# Reading a minibinder's interface with a GP-PDE domain

The starting design is an 81-residue minibinder that lays two strands across its target, with a helix making contact on either side. The target is a GP-PDE domain-containing protein from Spirochaetaceae, possibly just one domain of it.

Target sequence: MINTIVTLHSGAHGLVPNSQEYLDLAARVKPDVVEVDVRSTSGGIAVLHHDPFVCQDGAEYAIEDSSWEKLSTLKPGLITLTEAMKFCHKNHLFMNLDLKTPRAADSVVKVVKKQKMTKEILFSGCRRDDILYLREQIPNIRILLNIDDHELDLDGDDYMDAVVQFVYLASELGCCGLNINYSYCRPELISYARTRSMPLMLWTIDHEAEMRRFLSLGVYSITTNRIDLFHKLQSEMNT

Starting design: MTIEEKIKKAEKIFEEVVKELIKKEGFLEPDVSLVVVENYNGLHFWLFFTFRKGKVKEEDYEKYYNLIHNTVSEELKKKLK

Folding the sequences together gives this model.
């Protein structure tokens, strides 16, 4: 029986990332987790956006240097985190809040405290300093430790030494798992994390061969734009 | 029951099961939380947890993960039907 947790990646099925249409898809398909990208405006309003800029007519407007009022005019479909969390709460959806900057963490803390919605979320996009800050602000909140692509040398003799160090760091910080690009995940990482009860959240797996491979290895979680493919493979592998 | 009522009942069952397992097995203060969602297959739950600051011997991590997970799963099955 495949019990892997599936996270819907923002922009799944070709939708505009972080849009209302994407959230509507999540409410229909009911993944285990809904991933969104969080940034902060100049006034400290948390908004859903992957890139640091909003583009209009060839000009780039930095989100962190622009007011909510300006950004909402430039991009009318831009959603605040408050709106998204209310939508997901109403639809019983659990969220992965991918924090894109330290200022996004500040803005999210205000929203989470005001809405009292700590049970409905986990944080990703976090390194050591982000985790220390978030832990101080919201004790017992679920946080993933991100491992960046360059922090694991796939062909290096020190790969497992780095893995051991990251697992210990995540444990020391009270993280609920590791967030890692699937292409840097050797089977040894999966085995070691399992012996340490450290969940692995692998992103972003969109191709059948790789998805089948990691599902057969029994990974804790995958993030995908292709939840249709995940359901197909889950059905095939559980019969 | 509504989905909210099922989630609250599951959280209560989880808290009770974990409390009893800690008492019975003698391990201390796991960082464990339960997530309950309704996915397209119905009610689904999973555990997030880590062990820190020598609260559990590292050699016992997988044992306690499986014990907690399996016991919670069985009790939820029985009590949420």

The binder's first strand runs past target Phe94 and Arg142, while its second sets Trp46 and Phe48 on a largely hydrophobic patch around target Tyr220. The first helix meets target His92, and the second reaches target Arg196.

All structures and binding outcomes here are computed estimates, and none has been measured. Each mutant carries edits to the binder and is compared with the parent, the best design up to that point.

## The first strand and its surroundings

Q: Ile3 rests on target His92, Val35 lies against target Phe94 and Arg142, and Lys53 has no steady partner. What do I3F, V35A and K53V do together?

A: Predicted affinity falls. Phe3 still meets His92, Ala35 keeps only Phe94, and Val53 settles against target Tyr168 and Glu172. Elsewhere, binder His44 loses its hydrogen bond to target Asp32. The loss cannot be assigned to any one edit.

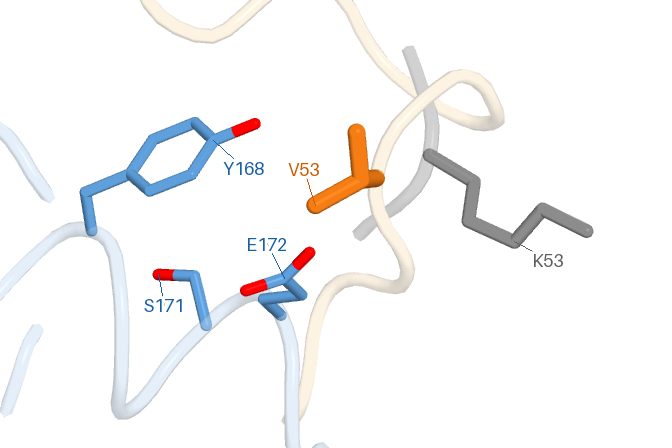
K53V beside target Tyr168, Ser171 and Glu172, with the old side chain gray, the new one orange and target residues blue. The close-ups each come from a single predicted structure, whose polar contacts are dashed; a bond that most other predictions lack is treated as absent in the text.

Q: Glu4 leans on target His92, and the backbone of Leu47 hydrogen-bonds to target Tyr220. What if E4T and L47V accompany V35M, at the Phe94 and Arg142 contact?

A: The predicted loss is large, and the mutant cannot be placed reliably on the target. A long methionine may crowd the first strand, though either other edit could contribute.

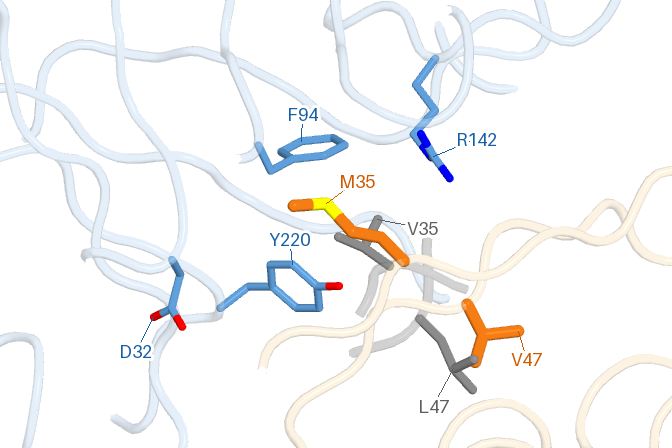
V35M and L47V overlaid on the parent's pose, near target Phe94, Arg142 and Tyr220.

Q: Tyr40 touches target His231 and hydrogen-bonds to Gln234, while Phe48 nestles among target Leu122, Arg142, Cys176 and Tyr220. How do Y40D and F48Y fare with V35W, again facing Phe94?

A: Predicted affinity falls steeply, with no trustworthy binding arrangement. Each edit is suspect: tryptophan adds bulk, aspartate removes an aromatic surface, and tyrosine brings a hydroxyl into greasy surroundings.

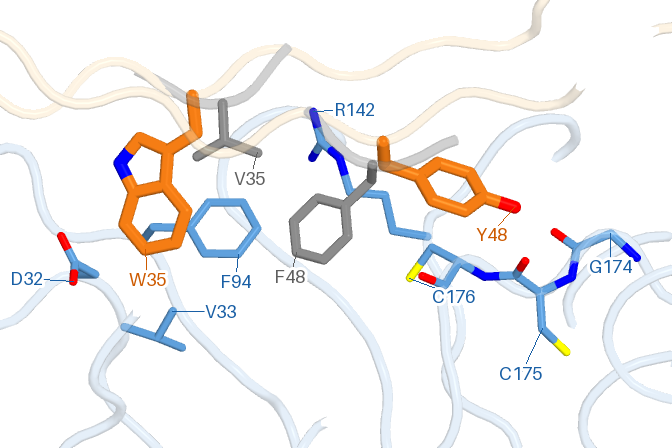
F48Y and V35W overlaid on the parent's pose, near target Phe94, Arg142 and Cys176.

Q: Ile7 has no lasting target contact, Val35 meets target Phe94 and Arg142, and Phe49 only grazes target Ser197 and Pro199. What follows from I7R, V35A and F49I?

A: Predicted affinity rises, and this mutant becomes the parent. Arg7 brushes target His92 and Glu120, Ala35 keeps Phe94, and Ile49 has no steady partner. Binder Asp31 gains a salt bridge to target Arg135, and binder Val37 now meets target Asp32 and Phe94. The strand may have settled differently, but V35A also appeared in the first mutant and cannot simply take the credit.

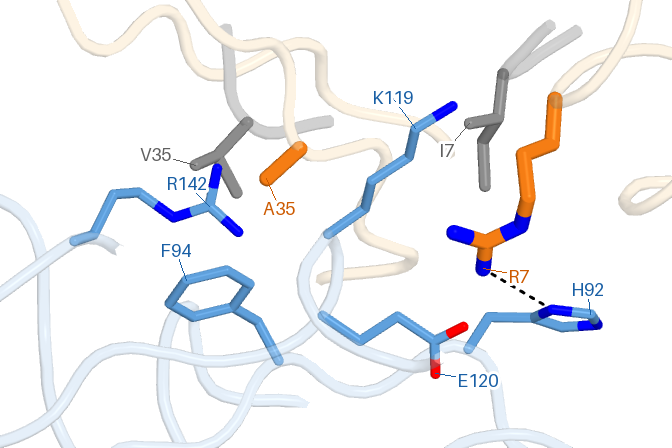
V35A and I7R with target His92, Phe94, Glu120 and Arg142.

Q: Asp31, on the first strand, pairs with target Arg135. What does reversing its charge with D31R do?

A: The predicted effect is strongly negative, and no dependable complex emerges. A long, positive side chain beside Arg135 probably brings repulsion and crowding, which may cost more than the missing salt bridge.

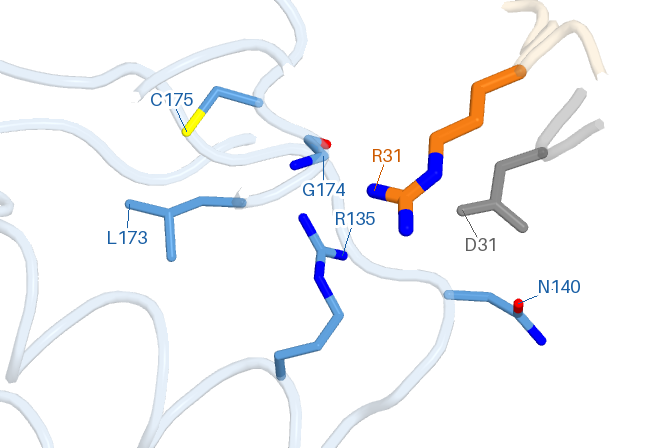
D31R near target Arg135, Asn140 and Leu173.

## The second strand and the hydrophobic patch

Q: Trp46 covers target Ile5, Val33, Phe94, Met201 and Tyr220, hydrogen-bonding to the last. Tyr61, on the second helix, skims target Ser171, Arg196 and Ser197. What comes of W46F with Y61K?

A: The result is a predicted gain, and both edits are carried forward. Phe46 sits on target Ile5, Asp32, Val33 and Phe94, while Lys61 hydrogen-bonds to Ser171 and lies along Arg196. Binder Leu47 and Phe48 regain contact with Tyr220, so the smaller ring may let the strand seat better, although Lys61 could equally matter. The gain comes despite the loss of Asp31's salt bridge.

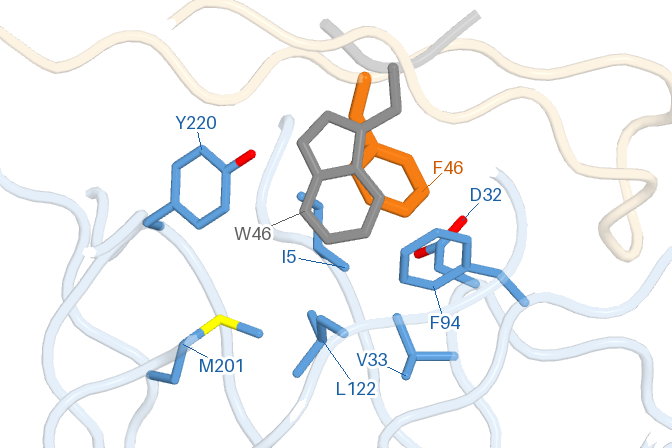
W46F among target Ile5, Asp32, Val33, Phe94 and Tyr220.

Q: Phe46 occupies that patch, and Arg52 rests on target Gly174, close to the like charge of target Arg135. How do F46Y and R52E turn out?

A: This is a far poorer predicted binder, without a reliable pose. Glutamate might be expected to suit Arg135, which casts suspicion on burying a tyrosine hydroxyl at position 46, but the edits are not tested separately.

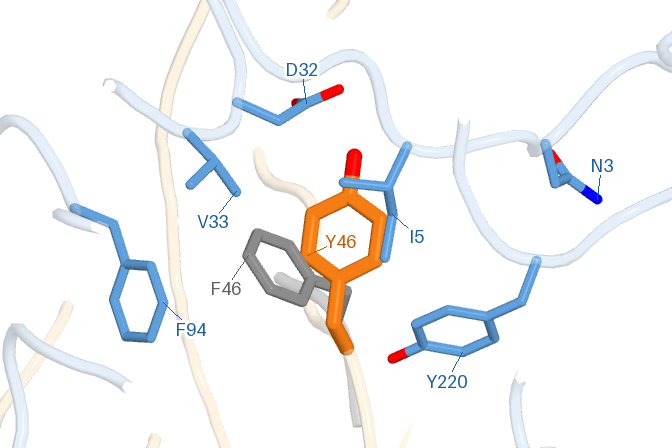
F46Y overlaid on the parent's pose, near target Ile5, Asp32, Val33 and Phe94.

Q: Glu38 forms a salt bridge with target Lys30 and a backbone hydrogen bond with target His92. Phe48 fills its pocket of target Leu122, Arg142, Cys176 and Tyr220. What about E38Q with F48Y?

A: Predicted affinity falls sharply, and the binder's placement becomes uncertain. Glutamine gives up the charge pairing. F48Y has now featured in two large losses, hinting that the pocket rejects a hydroxyl, though neither mutant isolates it.

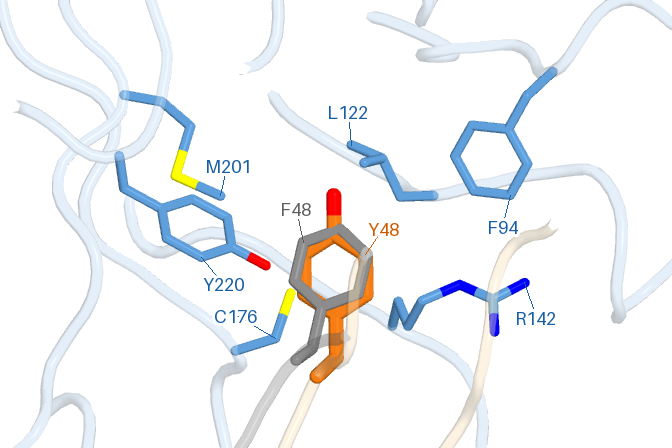
F48Y among target Leu122, Arg142, Cys176 and Tyr220.

Q: Beyond that pocket, Phe51 lies on target Ser197 and bonds through its backbone to target Ser171. What happens with F48Q and F51G?

A: A large predicted loss follows, with no convincing docked structure. Glutamine probably suits the pocket poorly, while glycine removes a packing surface and may loosen the loop.

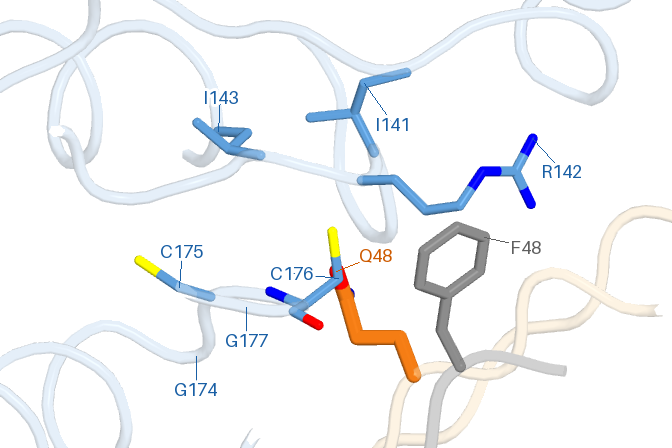
F48Q overlaid on the parent's pose, near target Arg142, Cys175 and Cys176.

Q: What does F48V do alone, putting a small hydrophobic side chain where the ring meets target Leu122, Arg142, Cys176 and Tyr220?

A: Predicted affinity again falls far, and no pose is credible. This edit isolates position 48 and suggests that being hydrophobic is not enough: the pocket seems to need phenylalanine's reach and flat face.

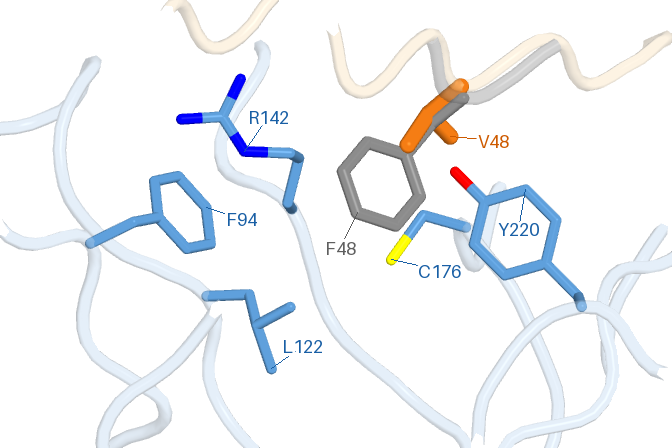
F48V overlaid on the parent's pose, with target Leu122, Arg142, Cys176 and Tyr220.

## Strand edges, loop and first helix

Q: Ala35 and Val37 both touch target Phe94. How does the design respond to A35V and V37T?

A: Predicted affinity is essentially unchanged, so the parent stays. Val35 keeps Phe94, and Thr37 trades that contact for a hydrogen bond to the backbone of target His92, while binder Glu38 loses its own. These exchanges may roughly cancel.

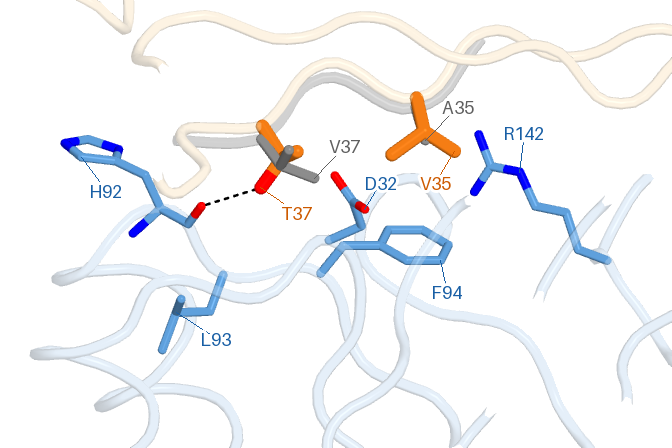
V37T and A35V beside target His92, Phe94 and Arg142.

Q: The backbone of Ile49 hydrogen-bonds to target Ser197, and Phe51 engages target Ser171 and Ser197. What is the effect of I49H and F51N?

A: The predicted effect is heavily negative. His49 only grazes target Cys175, Cys176 and Ser197, and Asn51 scarcely reaches target Gly174. Binder Thr50 loses its bond to the Cys175 backbone, and Phe48 lets go of target Tyr220. The polar replacements seem to unseat this end of the strand.

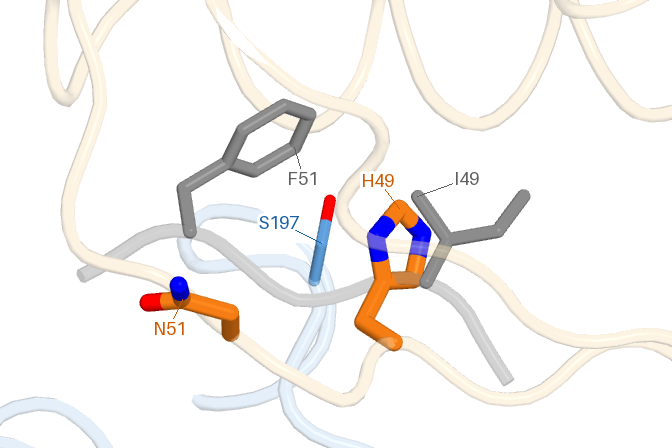
I49H and F51N beside target Ser197.

Q: Arg7 brushes target His92 and Glu120, Arg52 sits on target Gly174 near Arg135, and Lys53 lies against target Tyr168 and hydrogen-bonds to it. Where do R7H, R52T and K53E lead?

A: They give a much poorer predicted binder. His7 and Thr52 find no steady partners, and Glu53 bonds to target Ser171 instead. Binder Phe48 loses target Tyr220, and Ile49 loses its backbone bond to target Ser197. Disturbing the strand may outweigh any relief of repulsion near Arg135.

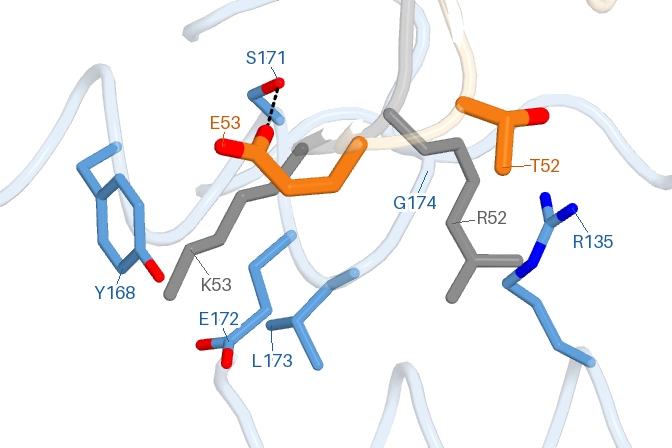
K53E and R52T near target Arg135, Tyr168, Ser171 and Gly174.

Q: Ile3, on the first helix, rests against target His92. What does I3F do by itself?

A: Predicted affinity rises, and the edit joins the parent. Phe3 stays on His92, while binder Glu38 gains a hydrogen bond to that histidine and gives up its salt bridge to target Lys30. An aromatic ring plausibly fits the flat histidine better. The first mutant's loss therefore probably reflects its other edits or its different parent.

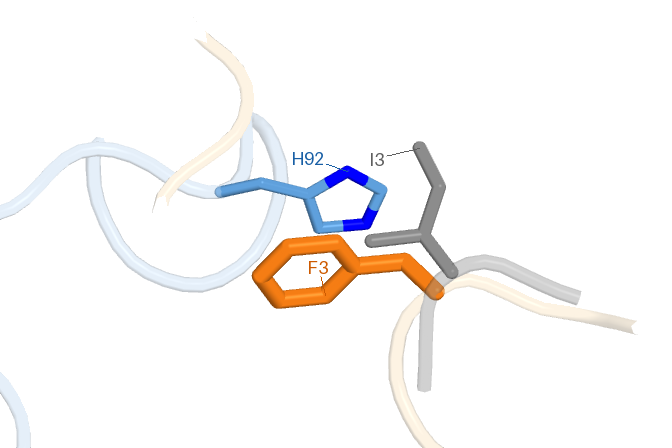
I3F beside target His92.

Q: Phe46 covers target Ile5, Asp32, Val33 and Phe94, Ile49 bonds to target Ser197, and Arg52 touches target Gly174. What do F46I, I49G and R52H bring?

A: Predicted affinity holds about level, and the parent is kept. Ile46 retains only Ile5 and Asp32, Gly49 preserves the backbone bond, and His52 meets target Ser171 and hydrogen-bonds to target Glu172. New loop contacts may offset the thinner packing at position 46.

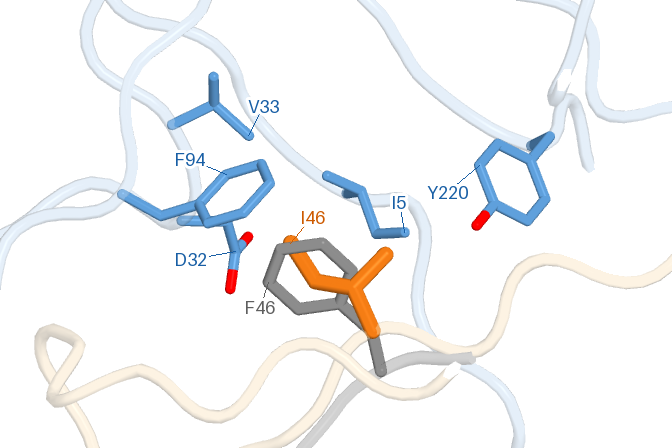
F46I among target Ile5, Asp32, Val33 and Phe94.

## The whole interface

The best design overall is the parent produced by the lone I3F edit. It carries I3F, I7R, V35A, W46F, F49I and Y61K, and is a far better predicted binder than the start, with a confidently modelled interface.

Final design: MTFEEKRKKAEKIFEEVVKELIKKEGFLEPDVSLAVVENYNGLHFFLFITFRKGKVKEEDKEKYYNLIHNTVSEELKKKLK

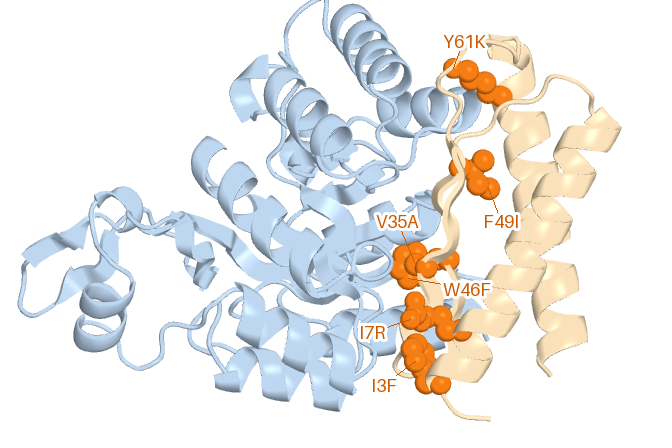
The final complex, with the target pale blue, the binder pale orange and side chains that differ from the start as orange spheres.

The predictions favor a binder anchored by its second strand. Phe48 belongs among target Leu122, Arg142, Cys176 and Tyr220, and every mutant replacing it suffers a large predicted loss. Position 46 suits a nonpolar side chain, phenylalanine or, alongside other edits, isoleucine. Position 49 appears to work through its backbone, with Thr50 and Phe51 holding the adjoining stretch against target Cys175, Ser171 and Ser197.

Around that core, the predictions favor alanine or valine at position 35 against target Phe94, and phenylalanine at position 3 against target His92. Lys61 fits alongside target Arg196, though its own contribution is not isolated.

The clearest things to avoid are arginine at position 31, beside target Arg135, and a small side chain at 48. Combined edits also argue, less firmly, against bulk at 35, tyrosine at 46 or 48, and polar replacements at 49 and 51.